# Substitutions in a minibinder for dTDP-6-deoxy-3,4-keto-hexulose isomerase

The target is dTDP-6-deoxy-3,4-keto-hexulose isomerase, from Bacteria: MIHPLSDVQSTQIGEGTKIWQFAVVLEGAVIGANCNINCHTFVENRVVIGDNVTIKSGVYLWDGVIIESDAFIGPCVTFVNNPFPRSKHYPEKHIGAKVCKGASIGANATIMGGIIVGEYAMVGAGSVVTKNVPPRALVVGVPAKVIGWLNEDGTKMRHDGSYYIGSDSSKWHVVNNNIEQL

The starting minibinder, the first parent sequence: SNYEDYFTVDQFLKYANKLVQEALDYLEGYDTDDLQFEADAYDENTLKMTVTTAEGKKFYFYATKQ

Structure prediction before any mutation:
């Protein structure tokens, strides 16, 4: 359902996707199936959004941003694409952020330009992300730091002193700042 | 190791964020890229954050529910 008070110029919108009041979706944007695009959002011409994505109110997605399937973008999340802004100064090119499959970004978090948020990672509300977030990492703070590792359902793996233990009793370890299953 | 027994997700993230900021302030002389953080419940009212240096030295920070 595309709400009549939205401004949806793209024709590349998957079945079952809901777009609510005062959302703006520019021509050329790609939005997959079964998404929920809340009020007061902006989706620029070259943005690509996968399937089953939730974009909460007050989120503006600039050219080059990619949101993979099953991601959740909390309200008022900011994607930065110009680290040294000056009025009427226009950088030649911006590299947009990528939010990988199943990742969740908490309300009012800031994602700096070019950042990749790994699969099933979670960014805590209000955090400022200045480095790539490893898959399954839970990050919080300003600047954001990894404080734990997650199962795909968003629950935190416990650490038994030697290994991280998944909810299915799988064993995981951290190598080069990435979690890997043994 | 078992924050879910004592903390909601919102409480955990609130106190974890506070502890990250306290740790970064206390450890300002360290390269924070070399620090490893881990947060979990210490007891039913207290979140514990362990910060481990590249050399394996550990620092502990605690936040107690109001």
């Amino acid at each position: 359902m595309i709400h009549p008070l939205s401004d949806v110029q793209s024709t590349q919108i998957g079945e079952g996707t809901k777009i609510w009041q005062f959302a703006v979706v520019l021509e050329g944007a790609v939005i997959g199936a079964n998404c929920n695009i809340n009020c007061h959002t902006f989706v620029e011409n070259r943005v690509v959004i996968g399937d089953n994505v939730t974009i909460k109110s007050g989120v503006y997605l600039w050219d080059g941003v990619i949101i993979e399937s099953d991601a959740f973008i909390g309200p008022c999340v900011t994607f930065v694409n110009n680290p040294f802004p000056r009025s009427k100064h226009y950088p030649e090119k911006h590299i947009g952020a990528k939010v990988c499959k199943g990742a969740s970004i908490g309300a009012n978090a800031t994602i700096m330009g070019g950042i990749i948020v790994g699969e099933y990672a979670m960014v805590g509300a209000g955090s400022v992300v200045t480095k790539n977030v490893p898959p399954r990492a839970l990050v919080v703070g300003v600047p954001a730091k990894v404080i734990g590792w997650l199962n795909e359902d968003g629950t935190k793996m416990r650490h038994d002193g030697s290994y991280y233990i998944g909810s299915d009793s799988s064993k995981w370890h951290v190598v080069n700042n990435n979690i890997e299953q043994l | 190791s078992n924050y879910e027994d004592y903390f909601t997700v919102d409480q955990f993230l609130k106190y974890a964020n506070k502890l990250v900021q306290e740790a970064l302030d206390y450890l300002e002389g360290y390269d924070t890229d070399d620090l490893q953080f881990e947060a979990d419940a210490y007891d039913e009212n207290t979140l514990k954050m362990t910060v481990t240096t590249a050399e394996g030295k550990k620092f502990y920070f605690y936040a107690t529910k109001q």

Structures and outcomes here are computed, not measured: each change in binding reflects how favorably a structure prediction model judges that variant's interface.

## F12P and A39R

Will F12P, on the binder's first helix, and A39R, on its first strand, let the binder engage the target more strongly?

No, less strongly, according to the prediction. The model has no trustworthy placement for the parent sequence on the target, nor for this variant, so no contacts can explain the drop. One possible reason is that proline tends to disrupt helices, but the two substitutions arrive together and neither can be singled out. The parent sequence stays as it was.

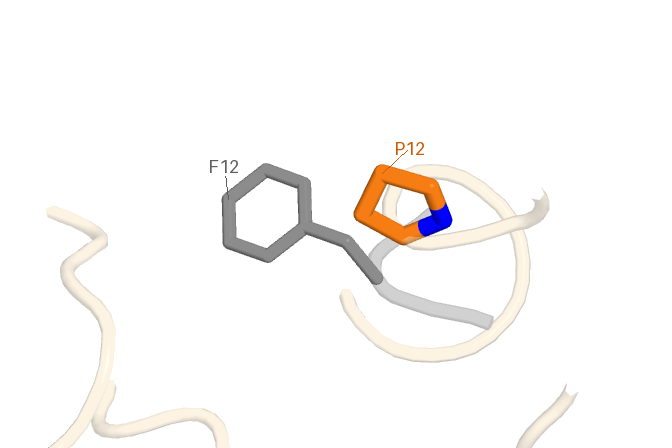
F12P, with the old side chain in gray and the new one in orange, the old binder being laid onto the new pose; no target residue, which would be blue, is close enough to be drawn. In every panel, a dashed line is a polar contact in that particular model; some don't hold up in repeat predictions, and the text doesn't count them.

## A16T, Q21E and D33E

Can A16T and Q21E, both on the helix, together with D33E in a loop, be regarded as beneficial for engagement of the target?

No, the combination is predicted to be detrimental. Q21E adds a negative charge, D33E keeps one on a longer side chain, and A16T puts a polar group where alanine was. With no dependable pose before or after, the contacts don't say which of these matters. The parent sequence is again unchanged.

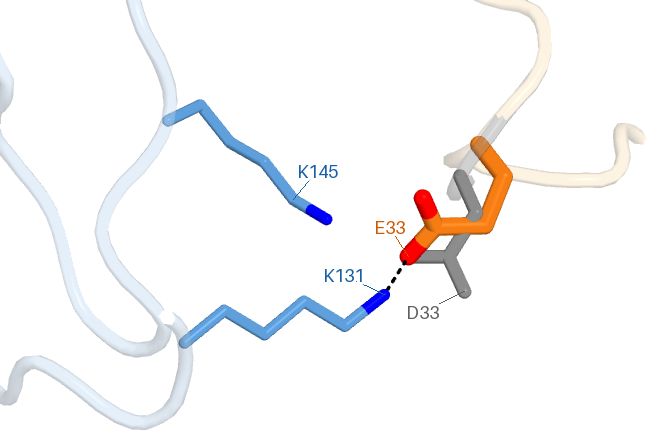
D33E, drawn with target residues K131 and K145.

## A39R

Assuming the A39R variant were built, with this strand substitution alone, would it beat the parent sequence at binding the target?

Probably not; it is predicted to fall short. Here A39R has no partner, so the decline belongs to it. Arginine is long and charged where alanine is small, and the strand may not accommodate that well. This is only an inference, because neither version is placed on the target with confidence. A39 stays.

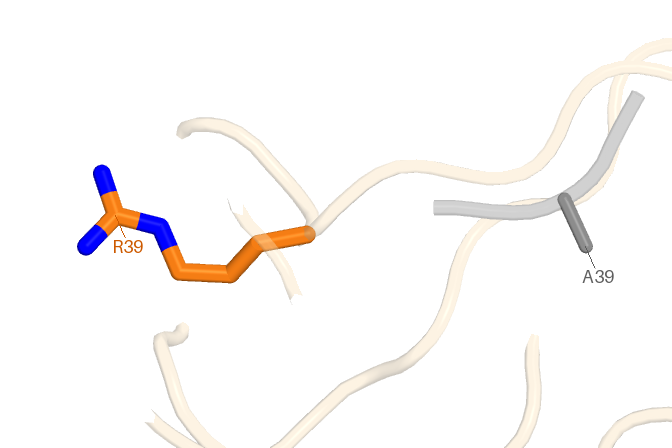
A39R, with the old binder laid onto the new pose; no target residue is close enough to be drawn.

## E4R, Q21W and E38V

Will E4R in the loop near the start of the chain, Q21W on the helix and E38V on the first strand let the binder engage the target more strongly?

No, less strongly, the model predicts. E4R reverses a charge, E38V removes one, and Q21W swaps a polar side chain for a large aromatic one. Losing negative charge could weaken attraction to lysines on the target, but no reliable pose supports that, and the three effects can't be separated. None is carried forward.

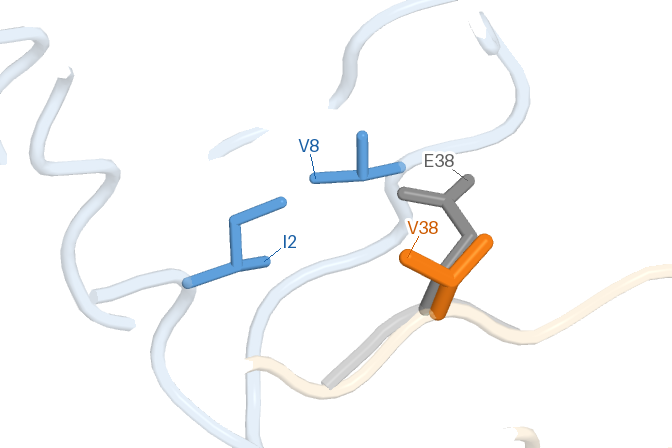
E38V, with the old binder laid onto the new pose and target residues I2 and V8 drawn.

## V20A

Can V20A, a helix substitution made on its own, be regarded as beneficial for engagement of the target?

No, it is predicted to be detrimental. Alanine keeps the nonpolar character of valine but offers less surface, which may be the cost here. The model still can't settle where either version sits, so that remains a guess from size alone. The parent sequence keeps V20.

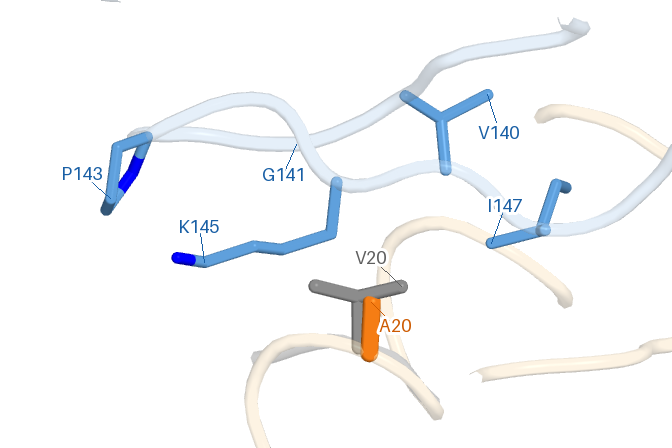
V20A, drawn with target residues V140, G141, P143, K145 and I147.

## F12L and A39V

Assuming the variant with F12L on the helix and A39V on the strand were built, would it beat the parent sequence at binding the target?

Probably not; the prediction has it falling short. F12L gives up an aromatic ring, while A39V adds a little nonpolar bulk. Losing the ring may be what hurts, but the pair is tested only as a pair, and no trusted contacts exist to divide the blame. Both positions revert.

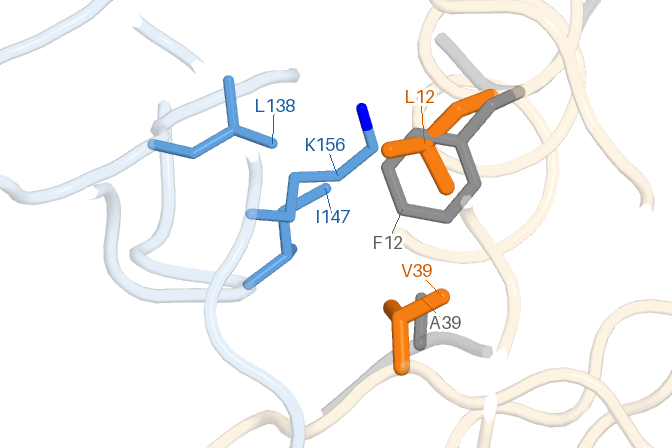
F12L and A39V, drawn with target residues L138, I147 and K156.

## Q21T and L24K

Will Q21T and L24K, both on the helix, let the binder engage the target more strongly?

No, less strongly, by the model's estimate. L24K is the more drastic change, replacing a nonpolar side chain with a positively charged one, and that may be unwelcome at this position. Q21T comes along with it, however, and the pose is uncertain throughout, so this step alone can't settle the matter. The parent sequence stands.

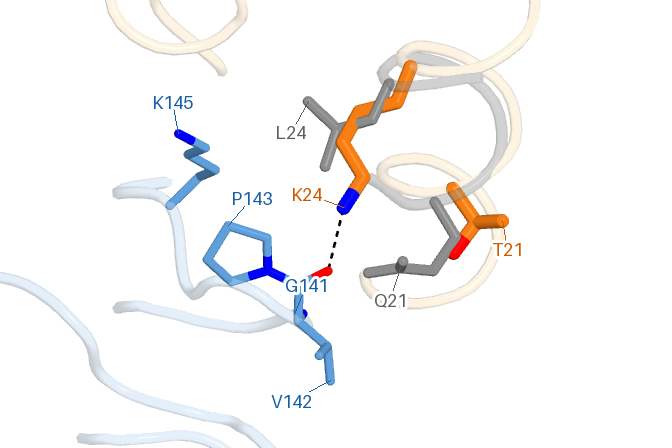
Q21T and L24K, drawn with target residues G141, V142, P143 and K145.

## L24R

Can L24R, alone on the helix, be regarded as beneficial for engagement of the target?

No, it is predicted to be detrimental. With nothing else altered, this step ties the loss to position 24. Arginine, like lysine, brings a positive charge in place of leucine's nonpolar surface, so both results fit a preference for an uncharged side chain. Direct evidence from contacts is still missing. L24 is kept.

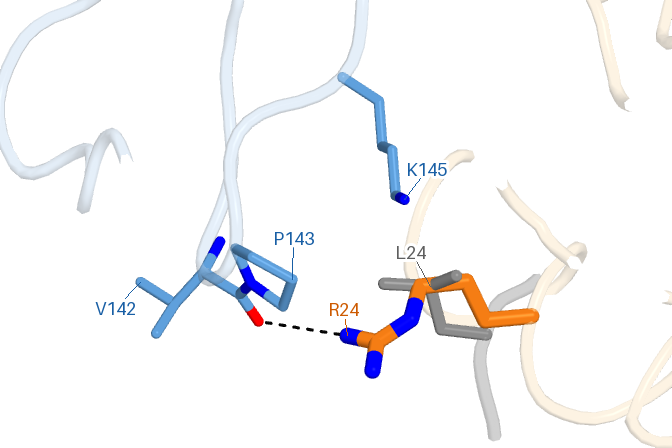
L24R, drawn with target residues V142, P143 and K145.

## N17H

Assuming the N17H variant were built, with this single helix substitution, would it beat the parent sequence at binding the target?

Most likely, yes, and the predicted gain is large. The parent sequence has no dependable placement, but with H17 the model commits to one. The histidine lies against the target's V140 and G141, and its side chain hydrogen-bonds to the backbone of G141. A ring that is both flat and polar can plausibly do both jobs. N17H is carried forward into the new parent sequence.

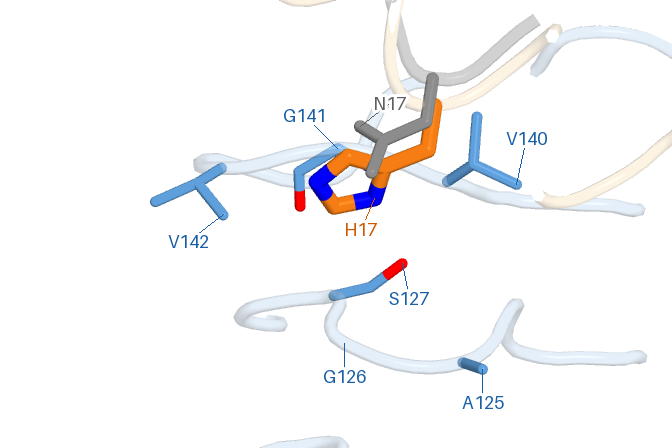
N17H, drawn with target residues A125, G126, S127, V140, G141 and V142.

## F12Y, A16I and F37M

Will F12Y and A16I on the helix, with F37M on the first strand, let the binder engage the target more strongly?

No, far less strongly, the model predicts. In the parent sequence, F12 rests on the target's L138, I147 and K156, F37 covers K145 and I147, and A16 has only slight contact with V140 and I147. With all three replaced, the confident placement disappears. Losing the aromatic ring at 37 may contribute, but the step doesn't isolate it. The parent sequence, with H17, remains.

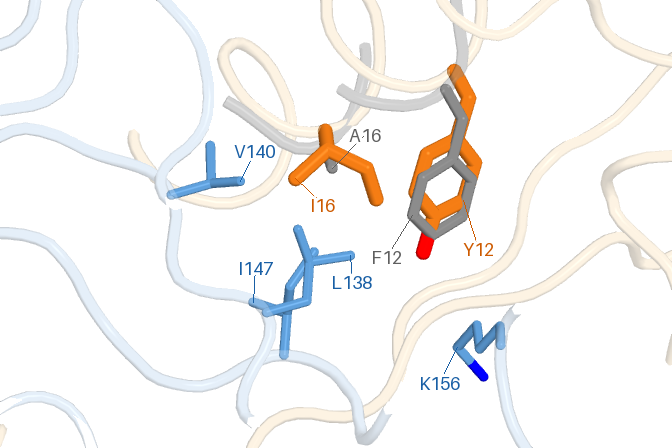
F12Y and A16I, drawn with target residues L138, V140, I147 and K156.

## T32D and F37Y

Can T32D, in the loop before the first strand, and F37Y, on that strand, be regarded as beneficial for engagement of the target?

No, the pair is predicted to be inconsequential. T32 uses its backbone to hydrogen-bond to the target's K145; D32 instead forms salt bridges with K131 and K145. Y37 covers K145 and I147 just as F37 does. Elsewhere, N2 meets R158 and H17 hydrogen-bonds to the backbone of A125, while F12 loses K156, L13 loses L138 and V20 loses K145. Gains and losses may simply cancel. Neither substitution is kept.

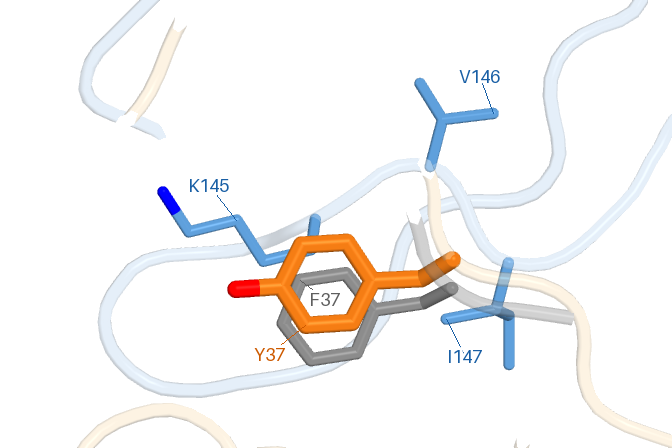
F37Y, drawn with target residues K145, V146 and I147.

## L13Y, H17Q and T32P

Assuming the variant with L13Y and H17Q on the helix and T32P in the loop were built, would it beat the parent sequence at binding the target?

Probably not; it is predicted to fall far short. The binder shifts on the target, and all three positions lose their steady contacts: L13 with L138, H17 with V140 and G141, and the backbone of T32 with K145. F12, V20 and Q21 lose contacts too. Glutamine is polar but has no ring to replace histidine's, which may matter, though the other two changes could share the blame. The parent sequence is retained.

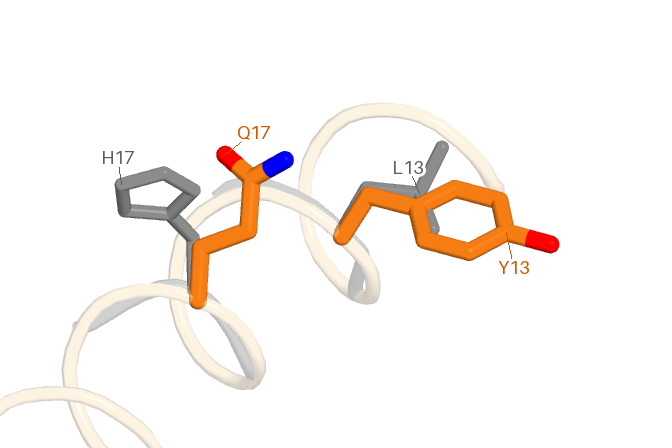
L13Y and H17Q, with the old binder laid onto the new pose; no target residue is close enough to be drawn.

## L13V

Will L13V, a lone helix substitution, let the binder engage the target more strongly?

No, about as strongly, by prediction. L13 sits against the target's L138, whereas the shorter V13 sits against G124. V20 also loses its contact with K145. One nonpolar contact seems to stand in for another, which would fit the even result. The parent sequence keeps L13 for now.

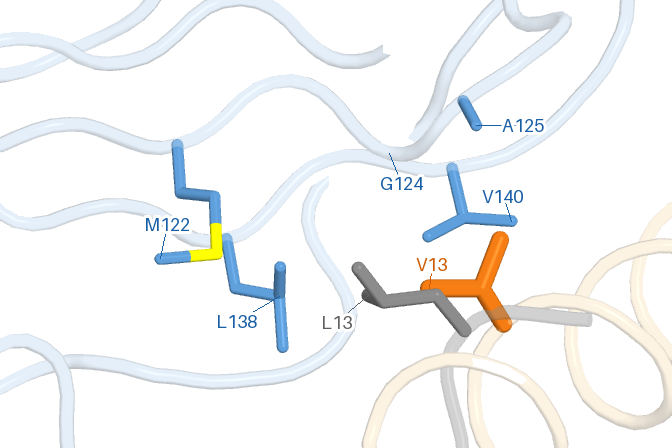
L13V, drawn with target residues M122, G124, A125, L138 and V140.

## L13V, F37Y and E38D

Can L13V on the helix, combined with F37Y and E38D on the first strand, be regarded as beneficial for engagement of the target?

Yes, the combination is predicted to be beneficial, by a plain margin. V13 again meets G124 in place of L138, and Y37 keeps F37's contacts with K145 and I147. D38 preserves E38's salt bridge with K156 and adds a hydrogen bond to Y164. H17 gains the backbone of A125 and contact with S127, and A16 gains V140, while F12 and V20 give up some contacts. L13V alone is even, so the gain probably needs one or both strand changes, but which one is unresolved. All three join H17 in the new parent sequence.

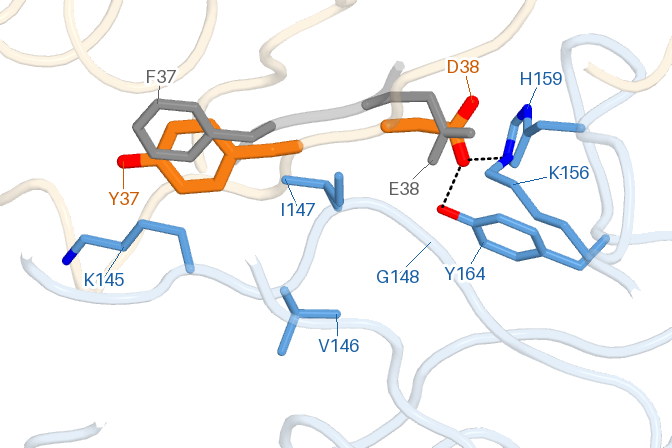
F37Y and E38D, drawn with target residues K145, V146, I147, G148, K156, H159 and Y164.

## Y3D, E4D and Y37I

Assuming the variant with Y3D and E4D in the loop near the start of the chain and Y37I on the strand were built, would it beat the parent sequence at binding the target?

Probably not; it is predicted to fall far short. Y3 lies against the target's K156, and the side chain of E4 hydrogen-bonds to that residue's backbone; D3 and D4 hold neither contact. I37 still touches I147 but lets go of K145. New contacts from F12, V20 and L24 don't make up for this. Two aromatic rings vanish at once, a plausible cause, although E4D is mixed in. The parent sequence is unchanged.

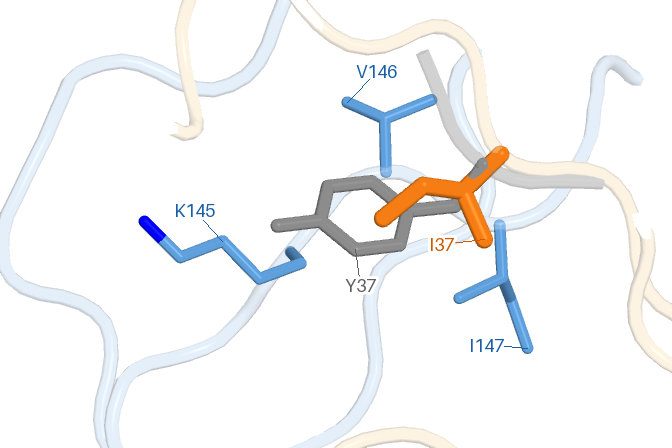
Y37I, drawn with target residues K145, V146 and I147.

## V9L and A39V

Will V9L on the helix and A39V on the first strand let the binder engage the target more strongly?

Yes, more strongly, the model predicts, again by a plain margin. V9 has no steady contact with the target, while the larger L9 reaches M122. V39 keeps everything A39 has: contact with I147, a backbone-to-backbone hydrogen bond with it, and a backbone hydrogen bond to K156. L24 gains K145, while D38 loses Y164 and M49 loses I147. The extra reach of L9 is the likelier source of the gain, but the two are not tested apart. Both are carried forward.

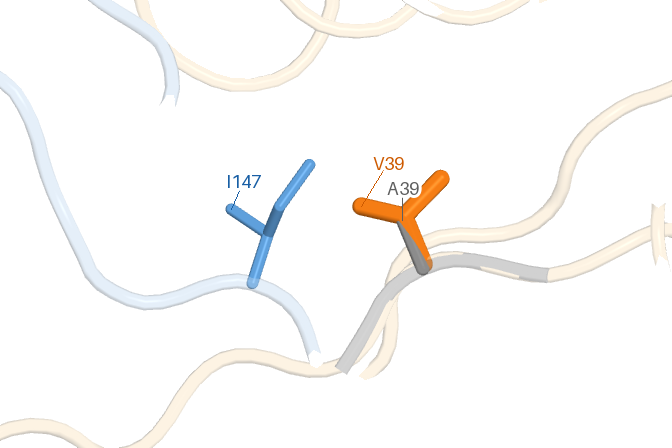
A39V, drawn with target residue I147.

## The best design

Which sequence is predicted to bind best? The one carrying V9L, L13V, N17H, F37Y, E38D and A39V, with a large predicted improvement over the starting design: SNYEDYFTLDQFVKYAHKLVQEALDYLEGYDTDDLQYDVDAYDENTLKMTVTTAEGKKFYFYATKQ

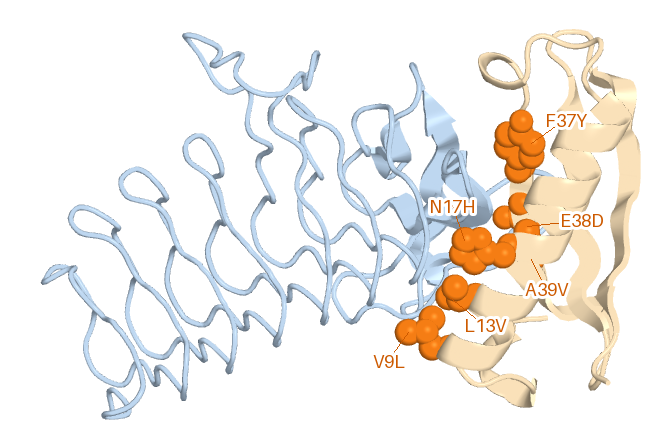
The whole final complex, with the target in pale blue, the binder in pale orange and the side chains that differ from the start shown as orange spheres.

## What this target wants from a binder

Which positions carry the interface? In the predicted complex, one face of the first helix (L9, F12, V13, A16, H17 and L24) works with the first strand (Y37 to D40) and the loops holding Y3, E4 and D33.

What does each need? The predictions most clearly favor histidine at 17, which alone brings a large gain and meets the target around A125 to S127 and V140 to G141. Position 37 appears to want an aromatic ring against K145 and I147: phenylalanine and tyrosine both serve, while methionine and isoleucine appear only in much weaker combinations. Position 13 accepts leucine or valine about equally, and leucine at 9 looks useful against M122. Acidic side chains at 33, 38 and 40 suit the target's K131, K145 and K156.

What should be avoided? Positive charge at 24 is disfavored, as leucine there lies beside the target's P143 and K145. Arginine at 39 is also disfavored; valine there appears in both a weaker and a stronger combination, so its own value is open. Trimming V20 to alanine costs predicted binding, for reasons the final contacts don't show. Every replacement of F12 sits in a weaker combination, which favors leaving it alone without proving the point. Nor is extra charge a gain in itself: D32 forms new salt bridges, yet its combination comes out even.